The target is small ubiquitin-related modifier (SUMO) from Mesangiospermae.

Target sequence: MASTSRNKGKKLVTKGTPKRLETIVEEPHINLKVKGQHGNEQTFTIKRTTNLKRLMDAYCNRQSENVNAIVFLYDGRRLRGEETPESLKMEDGDEIDAMLHQTGGNLINYA

Starting binder sequence: PRYIDMILIKAQNGTYYIDVFFEDDNGRERFITLYAPNKKIFKRFVRAIRRIARRQAREEARRAAQ

Co-folded model of the target and the binder:
């Protein structure tokens, strides 16, 4: 249990000293604008460390679309669910384009 | 259920939503959507969820210190 290393670059309080680490991780939040193909826009406020999969799931749920039906683009590149605003160095107010991805001939529309 | 995260959404028409992500009893990540018809109710929902998150974090920190 006392395998705490002081040499880590971050202050990680684990160890023999019985100091309680209050969870003060009030991580910085970022506002992202998700713009659909028809000019609709929604502003998402998420932590910079939030997996973008959560944003994608939230958007698709609101559109009543399968998560596979929408492609998300940032700076012209397809976003991946495991990425975060931090890993992509996104800034407050950045935009994400949400484009409907039709699978052509698929029976998805029956549902 | 264990709280994970929340996402705040402001739709263009002025409607507010909160997607609250949590781990269910089977360990799977799920979320629910809360609808708020105005900013006042939206802020109350956010405050309540933050209270839950902070309480959970304090309990987890307490267990880790024992």
């Amino acid at each position: 249990m006392a395998s705490t290393s002081r040499n880590k670059g971050k202050k990680l309080v684990t160890k023999g000293t019985p100091k309680r680490l209050e969870t003060i991780v009030e991580e910085p939040h970022i506002n992202l604008k998700v713009k659909g193909q028809h000019g609709n826009e929604q502003t998402f406020t998420i932590k910079r460390t939030t997996n973008l999969k959560r944003l994608m799931d939230a958007y698709c749920n609101r559109q009543s679309e399968n998560v596979n039906a929408i492609v998300f683009l940032y700076d012209g590149r397809r976003l991946r669910g495991e990425e975060t605003p931090e890993s992509l160095k996104m800034e407050d107010g950045d935009e994400i384009d949400a484009m409907l991805h039709q699978t052509g001939g698929n029976l998805i529309n029956y549902a | 259920p264990r709280y994970i995260d929340m996402i705040l959404i402001k739709a263009q028409n002025g409607t507010y939503y909160i997607d609250v992500f949590f781990e269910d009893d089977n360990g799977r990540e799920r979320f629910i959507t809360l609808y708020a018809p105005n900013k006042k109710i939206f802020k109350r929902f956010v405050r309540a969820i933050r209270r839950i998150a902070r309480r959970q974090a304090r309990e987890e920190a307490r267990r880790a210190a024992q």

All structures and outcomes described here are computed predictions, and binding has not been measured.

The first design changes glutamate 29 to aspartate in the third strand of the starting binder, which serves as the initial reference. The substitution is predicted to be harmful. Both acids form a salt bridge with target Arg54, but binder Asp5 loses its own bridge to that arginine, while binder Ile7 gains contact with target Leu55. The shorter acid may hold Arg54 where it is harder to share.

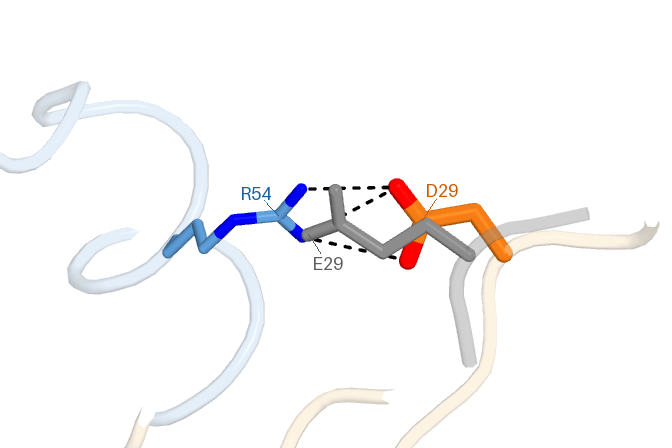
Glutamate 29 to aspartate beside target Arg54, with the old side chain in gray, the new one in orange and the target in blue. Dashes in these pictures mark polar contacts in a single prediction; the text counts only contacts that most of the models share.

Changing isoleucine 7 to serine, in the first strand, is predicted to be harmless, though no improvement. Isoleucine rests against target Phe44, Ile46 and Arg54, whereas serine only grazes Thr45 and Ile46. Binder Asp5 again loses its bridge to Arg54, and new packing of binder Ile9 against target Arg62 may partly compensate. The reference keeps isoleucine.

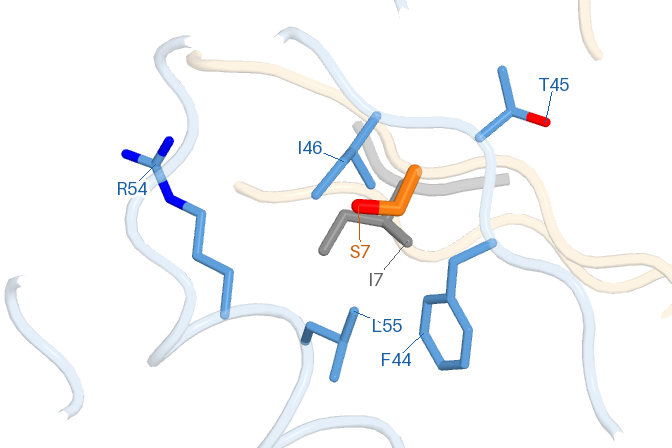
Isoleucine 7 to serine, with target Phe44, Thr45, Ile46 and Arg54.

A design combining lysine 10 to histidine and tyrosine 17 to aspartate is expected to be a much weaker binder. In the first strand, Lys10 makes a backbone hydrogen bond with target Thr43, while His10 instead meets target Gln42 and Arg62. In the second, Asp17 keeps the tyrosine's contact with Arg62 and adds a salt bridge. However, the binder shifts, taking its Ile7 off target Phe44 and Ile46. Neither substitution can be blamed alone.

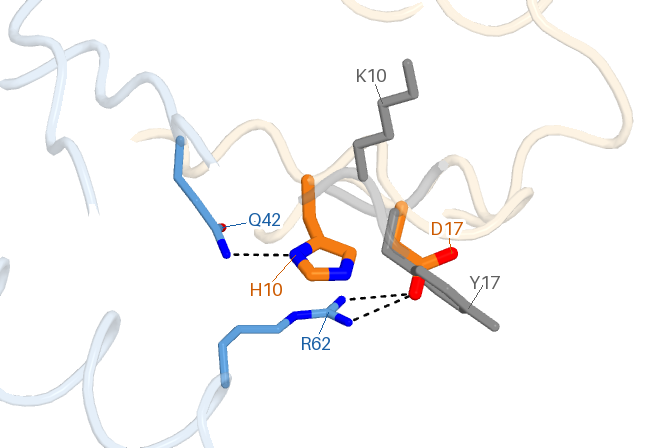
Lysine 10 to histidine and tyrosine 17 to aspartate near target Gln42 and Arg62, with the old binder overlaid on the new pose.

Pairing lysine 10 to glutamate with aspartate 19 to threonine is computed to be highly unfavorable. In the reference, Lys10 pairs with target Thr43, and second-strand Asp19 lies just within reach of target Ala58. The variant cannot be placed reliably on the target. Charge reversal at position 10 is a possible cause, but it is not isolated here.

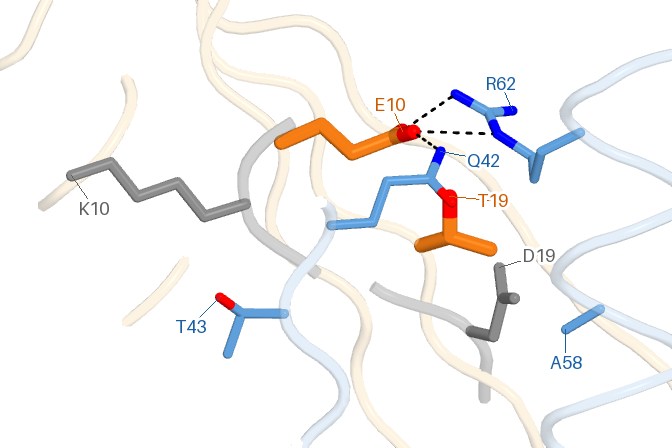
Lysine 10 to glutamate and aspartate 19 to threonine, with target Gln42, Thr43, Ala58 and Arg62.

With isoleucine 7 to aspartate, the design is far less likely to bind, by the model. No dependable complex emerges. Isoleucine faces the hydrophobic target residues Phe44 and Ile46, and burying a carboxylate there probably costs much more than burying a neutral serine.

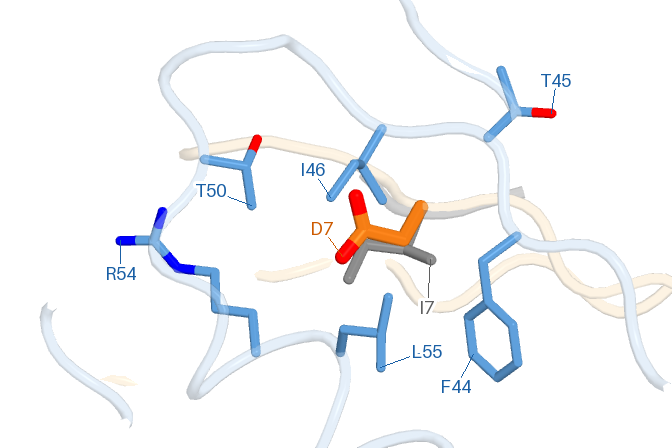
Isoleucine 7 to aspartate, overlaid on the reference pose beside target Phe44, Ile46 and Arg54.

The substitution of leucine 8 to arginine is predicted to be very harmful. This first-strand leucine both pairs with the backbone of target Thr45 and packs against that residue. With arginine, the binder's position is uncertain, perhaps because a long, charged side chain disturbs the pairing of the strands.

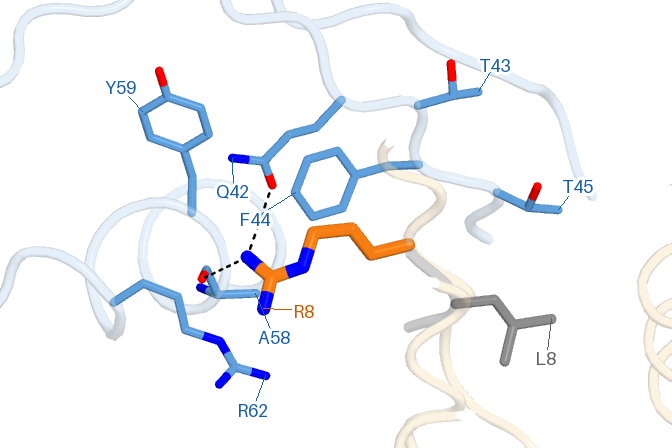
Leucine 8 to arginine, with target Gln42 through Thr45, Tyr59 and Arg62.

Together, glutamine 12 to glutamate and alanine 61 to arginine are computed to be neutral, and the reference is unchanged. In the loop after the first strand, Glu12 loses the glutamine's backbone pairing with target Glu41, but keeps the packing and another hydrogen bond to that backbone, and also touches target Asn40. Binder position 61, in the helix, has no lasting target contact with either residue.

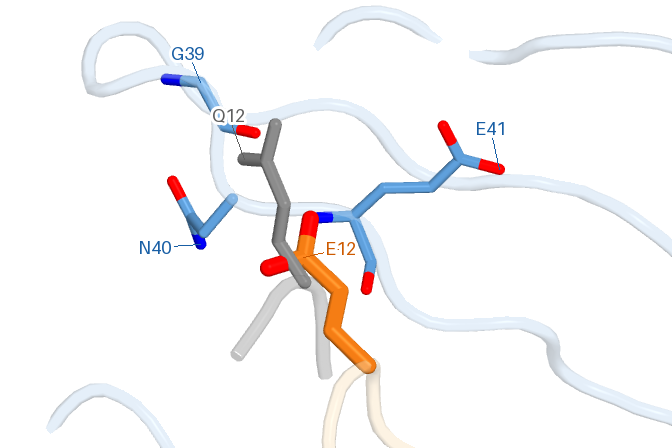
Glutamine 12 to glutamate, with target Gly39, Asn40 and Glu41.

Changing lysine 10 to arginine along with alanine 11 to valine is expected to give a far weaker binder. In the reference, Lys10 bonds to the backbone of target Thr43 and Ala11 brushes target Glu41 and Gln42, but the variant has no trustworthy placement. Keeping the positive charge is not enough in this pair, although the valine could also be responsible.

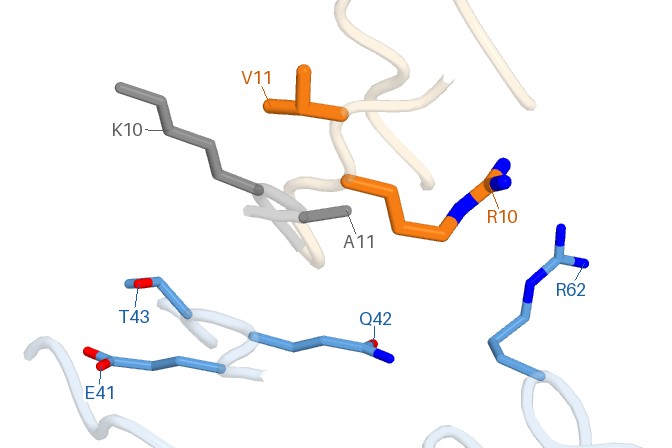
Lysine 10 to arginine and alanine 11 to valine, with target Glu41, Gln42, Thr43 and Arg62.

On its own, lysine 10 to tyrosine is computed to be strongly unfavorable. The model no longer settles on a bound arrangement. Lysine's bond to target Thr43 uses backbone atoms that tyrosine also has, so the contacts do not explain this sensitivity.

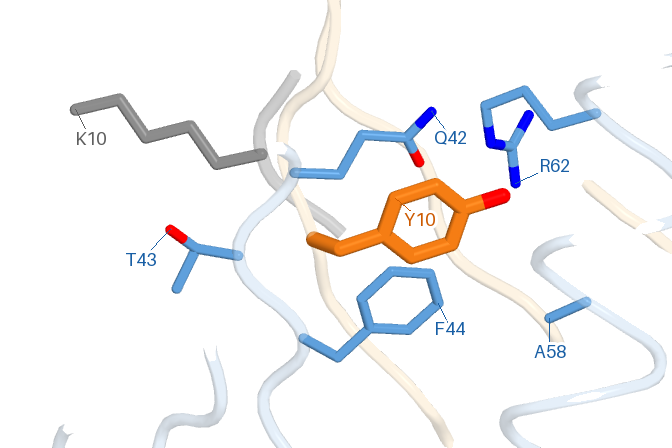
Lysine 10 to tyrosine, overlaid on the reference pose near target Gln42, Thr43, Phe44 and Arg62.

A design carrying leucine 8 to arginine and glutamine 12 to methionine is, by the model, much less likely to bind. The original residues engage target Thr45 and Glu41, respectively, and no reliable contacts can be assigned to their replacements. Arg8 alone has a similar effect, and methionine does not rescue it.

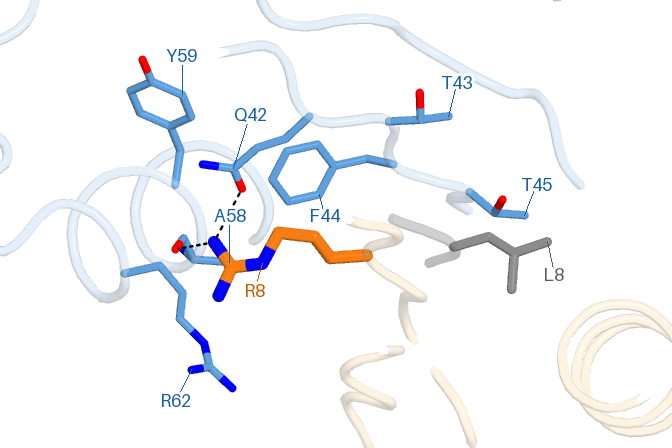
Leucine 8 to arginine in the double substitution, with target Gln42 through Thr45 and Arg62.

Enlarging phenylalanine 31 to tryptophan, in the third strand, is predicted to be harmful. Phenylalanine lies against Asp57 and Asn61 of the target helix. Tryptophan keeps only the Asp57 contact, although binder Thr33 gains a hydrogen bond to Asn61. The larger ring may fit this surface less well.

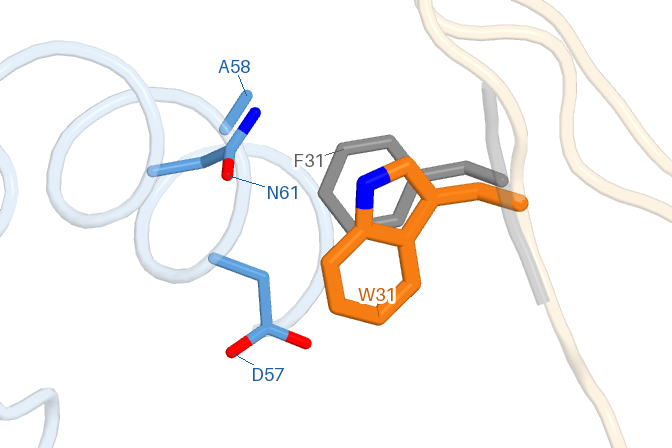
Phenylalanine 31 to tryptophan, with target Asp57, Ala58 and Asn61.

The design with lysine 10 to methionine is expected to be a weaker binder. Packing against target Gln42 replaces the backbone bond to Thr43, and the binder moves: its Met6 now meets target Phe44, while its Ile7 leaves Phe44 and Ile46. This resembles the shift in the His10 design and suggests that lysine helps keep the strands in register.

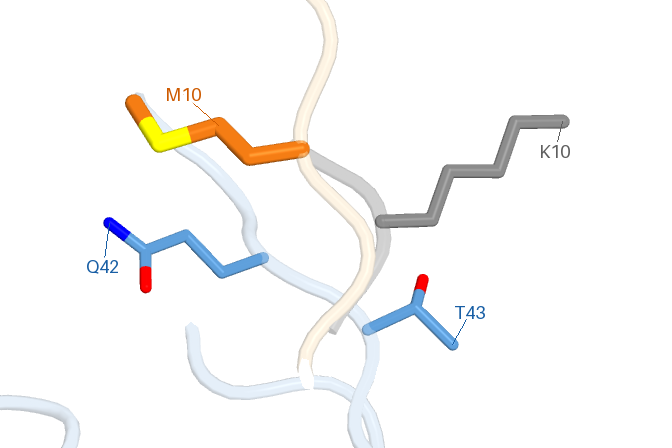
Lysine 10 to methionine, with target Gln42 and Thr43.

Changing phenylalanine 21 to tyrosine, in the second strand, leaves the design about as likely to bind, by the model. Either ring lies against target Arg54, so the hydroxyl appears to add little. Binder Ile7 loses contact with target Phe44, as does binder Phe31 with target Asp57, at no evident cost. Phenylalanine is retained.

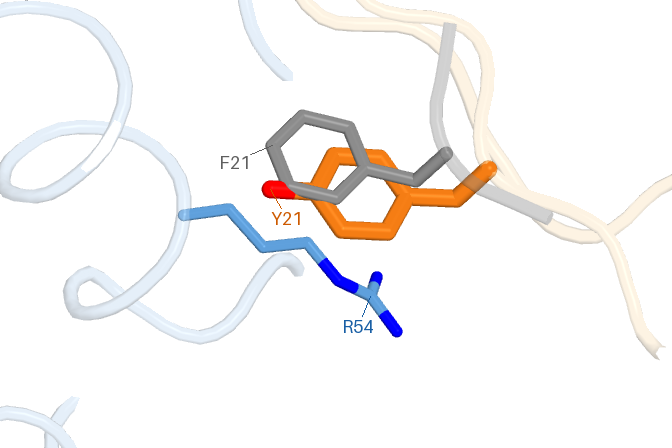
Phenylalanine 21 to tyrosine, with target Arg54.

The substitution of alanine 11 to methionine is predicted to be helpful, and this design becomes the reference. At the end of the first strand, alanine scarcely reaches target Glu41 and Gln42, whereas methionine packs against Gln42 and Arg62. Its long, flexible side chain plausibly fills space between the target's strand and helix. Binder Gln12 loses its backbone pairing with target Glu41 but gains contact with Asn40.

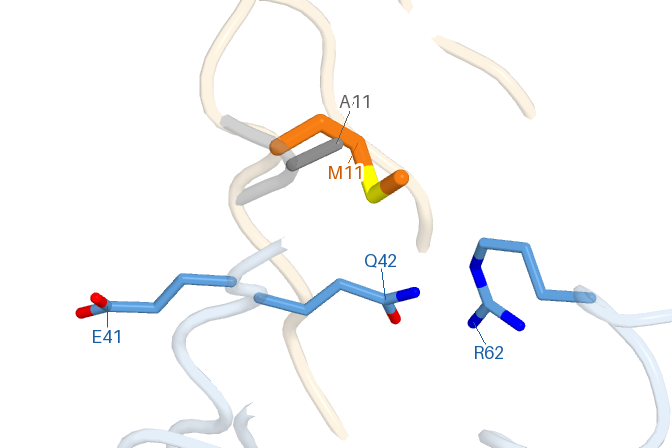
Alanine 11 to methionine, with target Glu41, Gln42 and Arg62.

In the Met11 background, leucine 8 to arginine is computed to be highly unfavorable. Leucine's pairing and packing with target Thr45 again give way to an ill-defined complex, so the added methionine contacts apparently cannot offset this substitution.

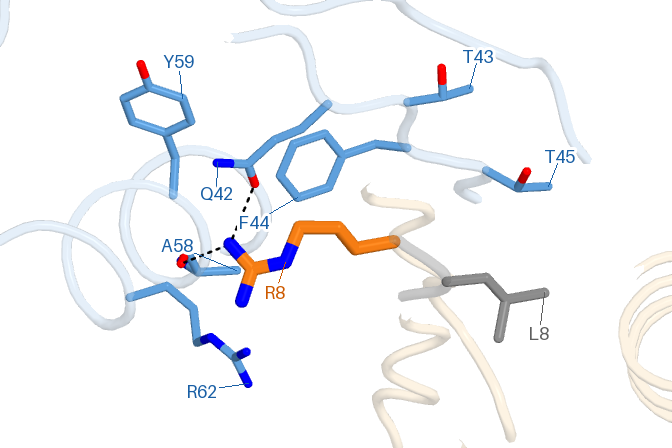
Leucine 8 to arginine in the Met11 background, with target Gln42 through Thr45 and Arg62.

Changing isoleucine 4 to leucine, early in the first strand, is expected to yield a stronger binder, and Leu4 joins Met11 in the reference. Both isomers only skim target Lys47 and Arg54, and binder Asp5 loses its packing against Lys47. The contacts do not account for the gain.

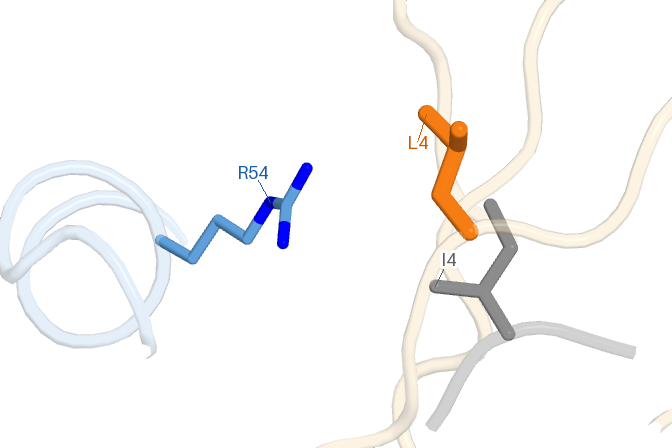
Isoleucine 4 to leucine, with target Arg54.

Combining isoleucine 7 to valine with aspartate 19 to threonine is computed to be favorable, and both are carried forward. Valine keeps the contacts with target Phe44, Ile46 and Arg54 and adds Ala58. Asp19, which in this reference forms a salt bridge with target Arg62, gives way to a threonine resting on Ala58, and binder Phe21 gains contact with target Asp57. Two compact, uncharged residues may let the sheet sit closer to the target helix, though their contributions cannot be separated.

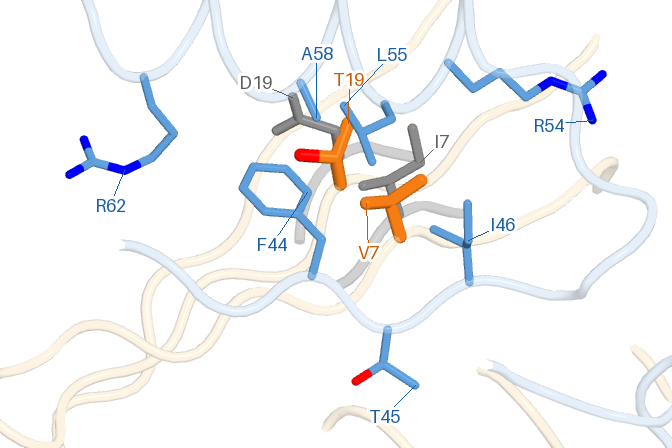
Isoleucine 7 to valine and aspartate 19 to threonine, with target Phe44, Ile46, Arg54, Ala58 and Arg62.

The substitution of valine 7 to arginine is predicted to be severely harmful. Valine nestles among target Phe44, Ile46, Arg54 and Ala58, while the arginine variant has no credible bound position. A bulky cation probably suits neither the hydrophobic patch nor the neighboring Arg54.

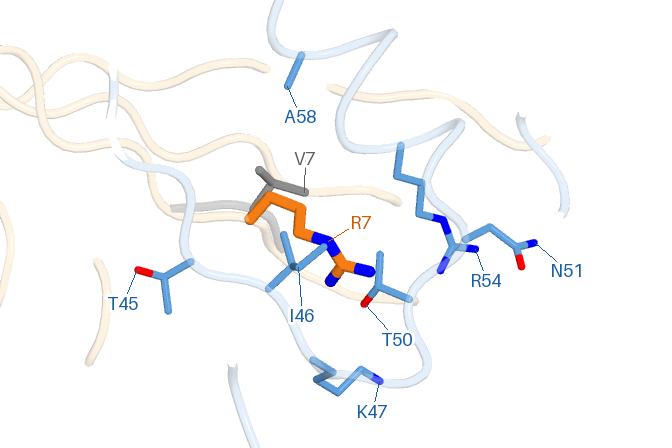
Valine 7 to arginine, overlaid on the reference pose near target Ile46, Lys47, Arg54 and Ala58.

The best design overall carries Leu4, Val7, Met11 and Thr19. It has a confidently modelled interface and is expected to be a much stronger binder than the starting design.

Final binder sequence: PRYLDMVLIKMQNGTYYITVFFEDDNGRERFITLYAPNKKIFKRFVRAIRRIARRQAREEARRAAQ

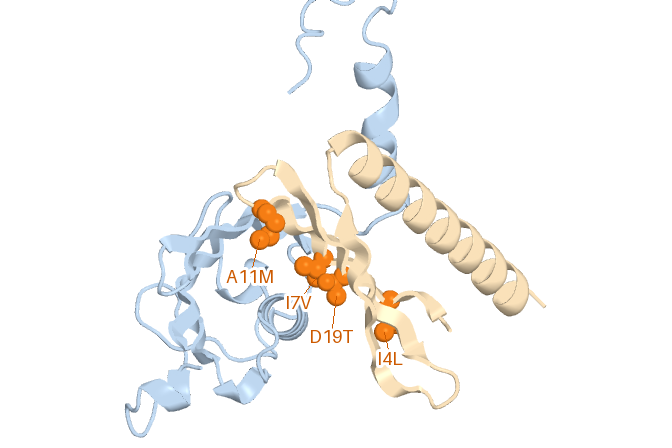
The final complex, with the target in pale blue, the binder in pale orange and the side chains that differ from the start as orange spheres.

The predictions favor a binder whose first strand extends the target's sheet, with Leu8 and Lys10 pairing to the backbone of target Thr45 and Thr43. Binder position 7 suits a compact, uncharged residue, which joins Ile9 against target Phe44; valine does best, as tested together with Thr19 facing target Ala58. Methionine is preferred at position 11, where it reaches target Gln42 and Arg62, and leucine at position 4, for unclear reasons. Around target Arg54, the favored binder residues are the acids Asp5 and Glu29 and an aromatic ring at position 21, while binder Phe31 and Tyr17 cover more of the same helix. The predictions argue against a charge of either sign at binder position 7, arginine at 8, replacement of Lys10, a shorter acid at 29 and a larger ring at 31.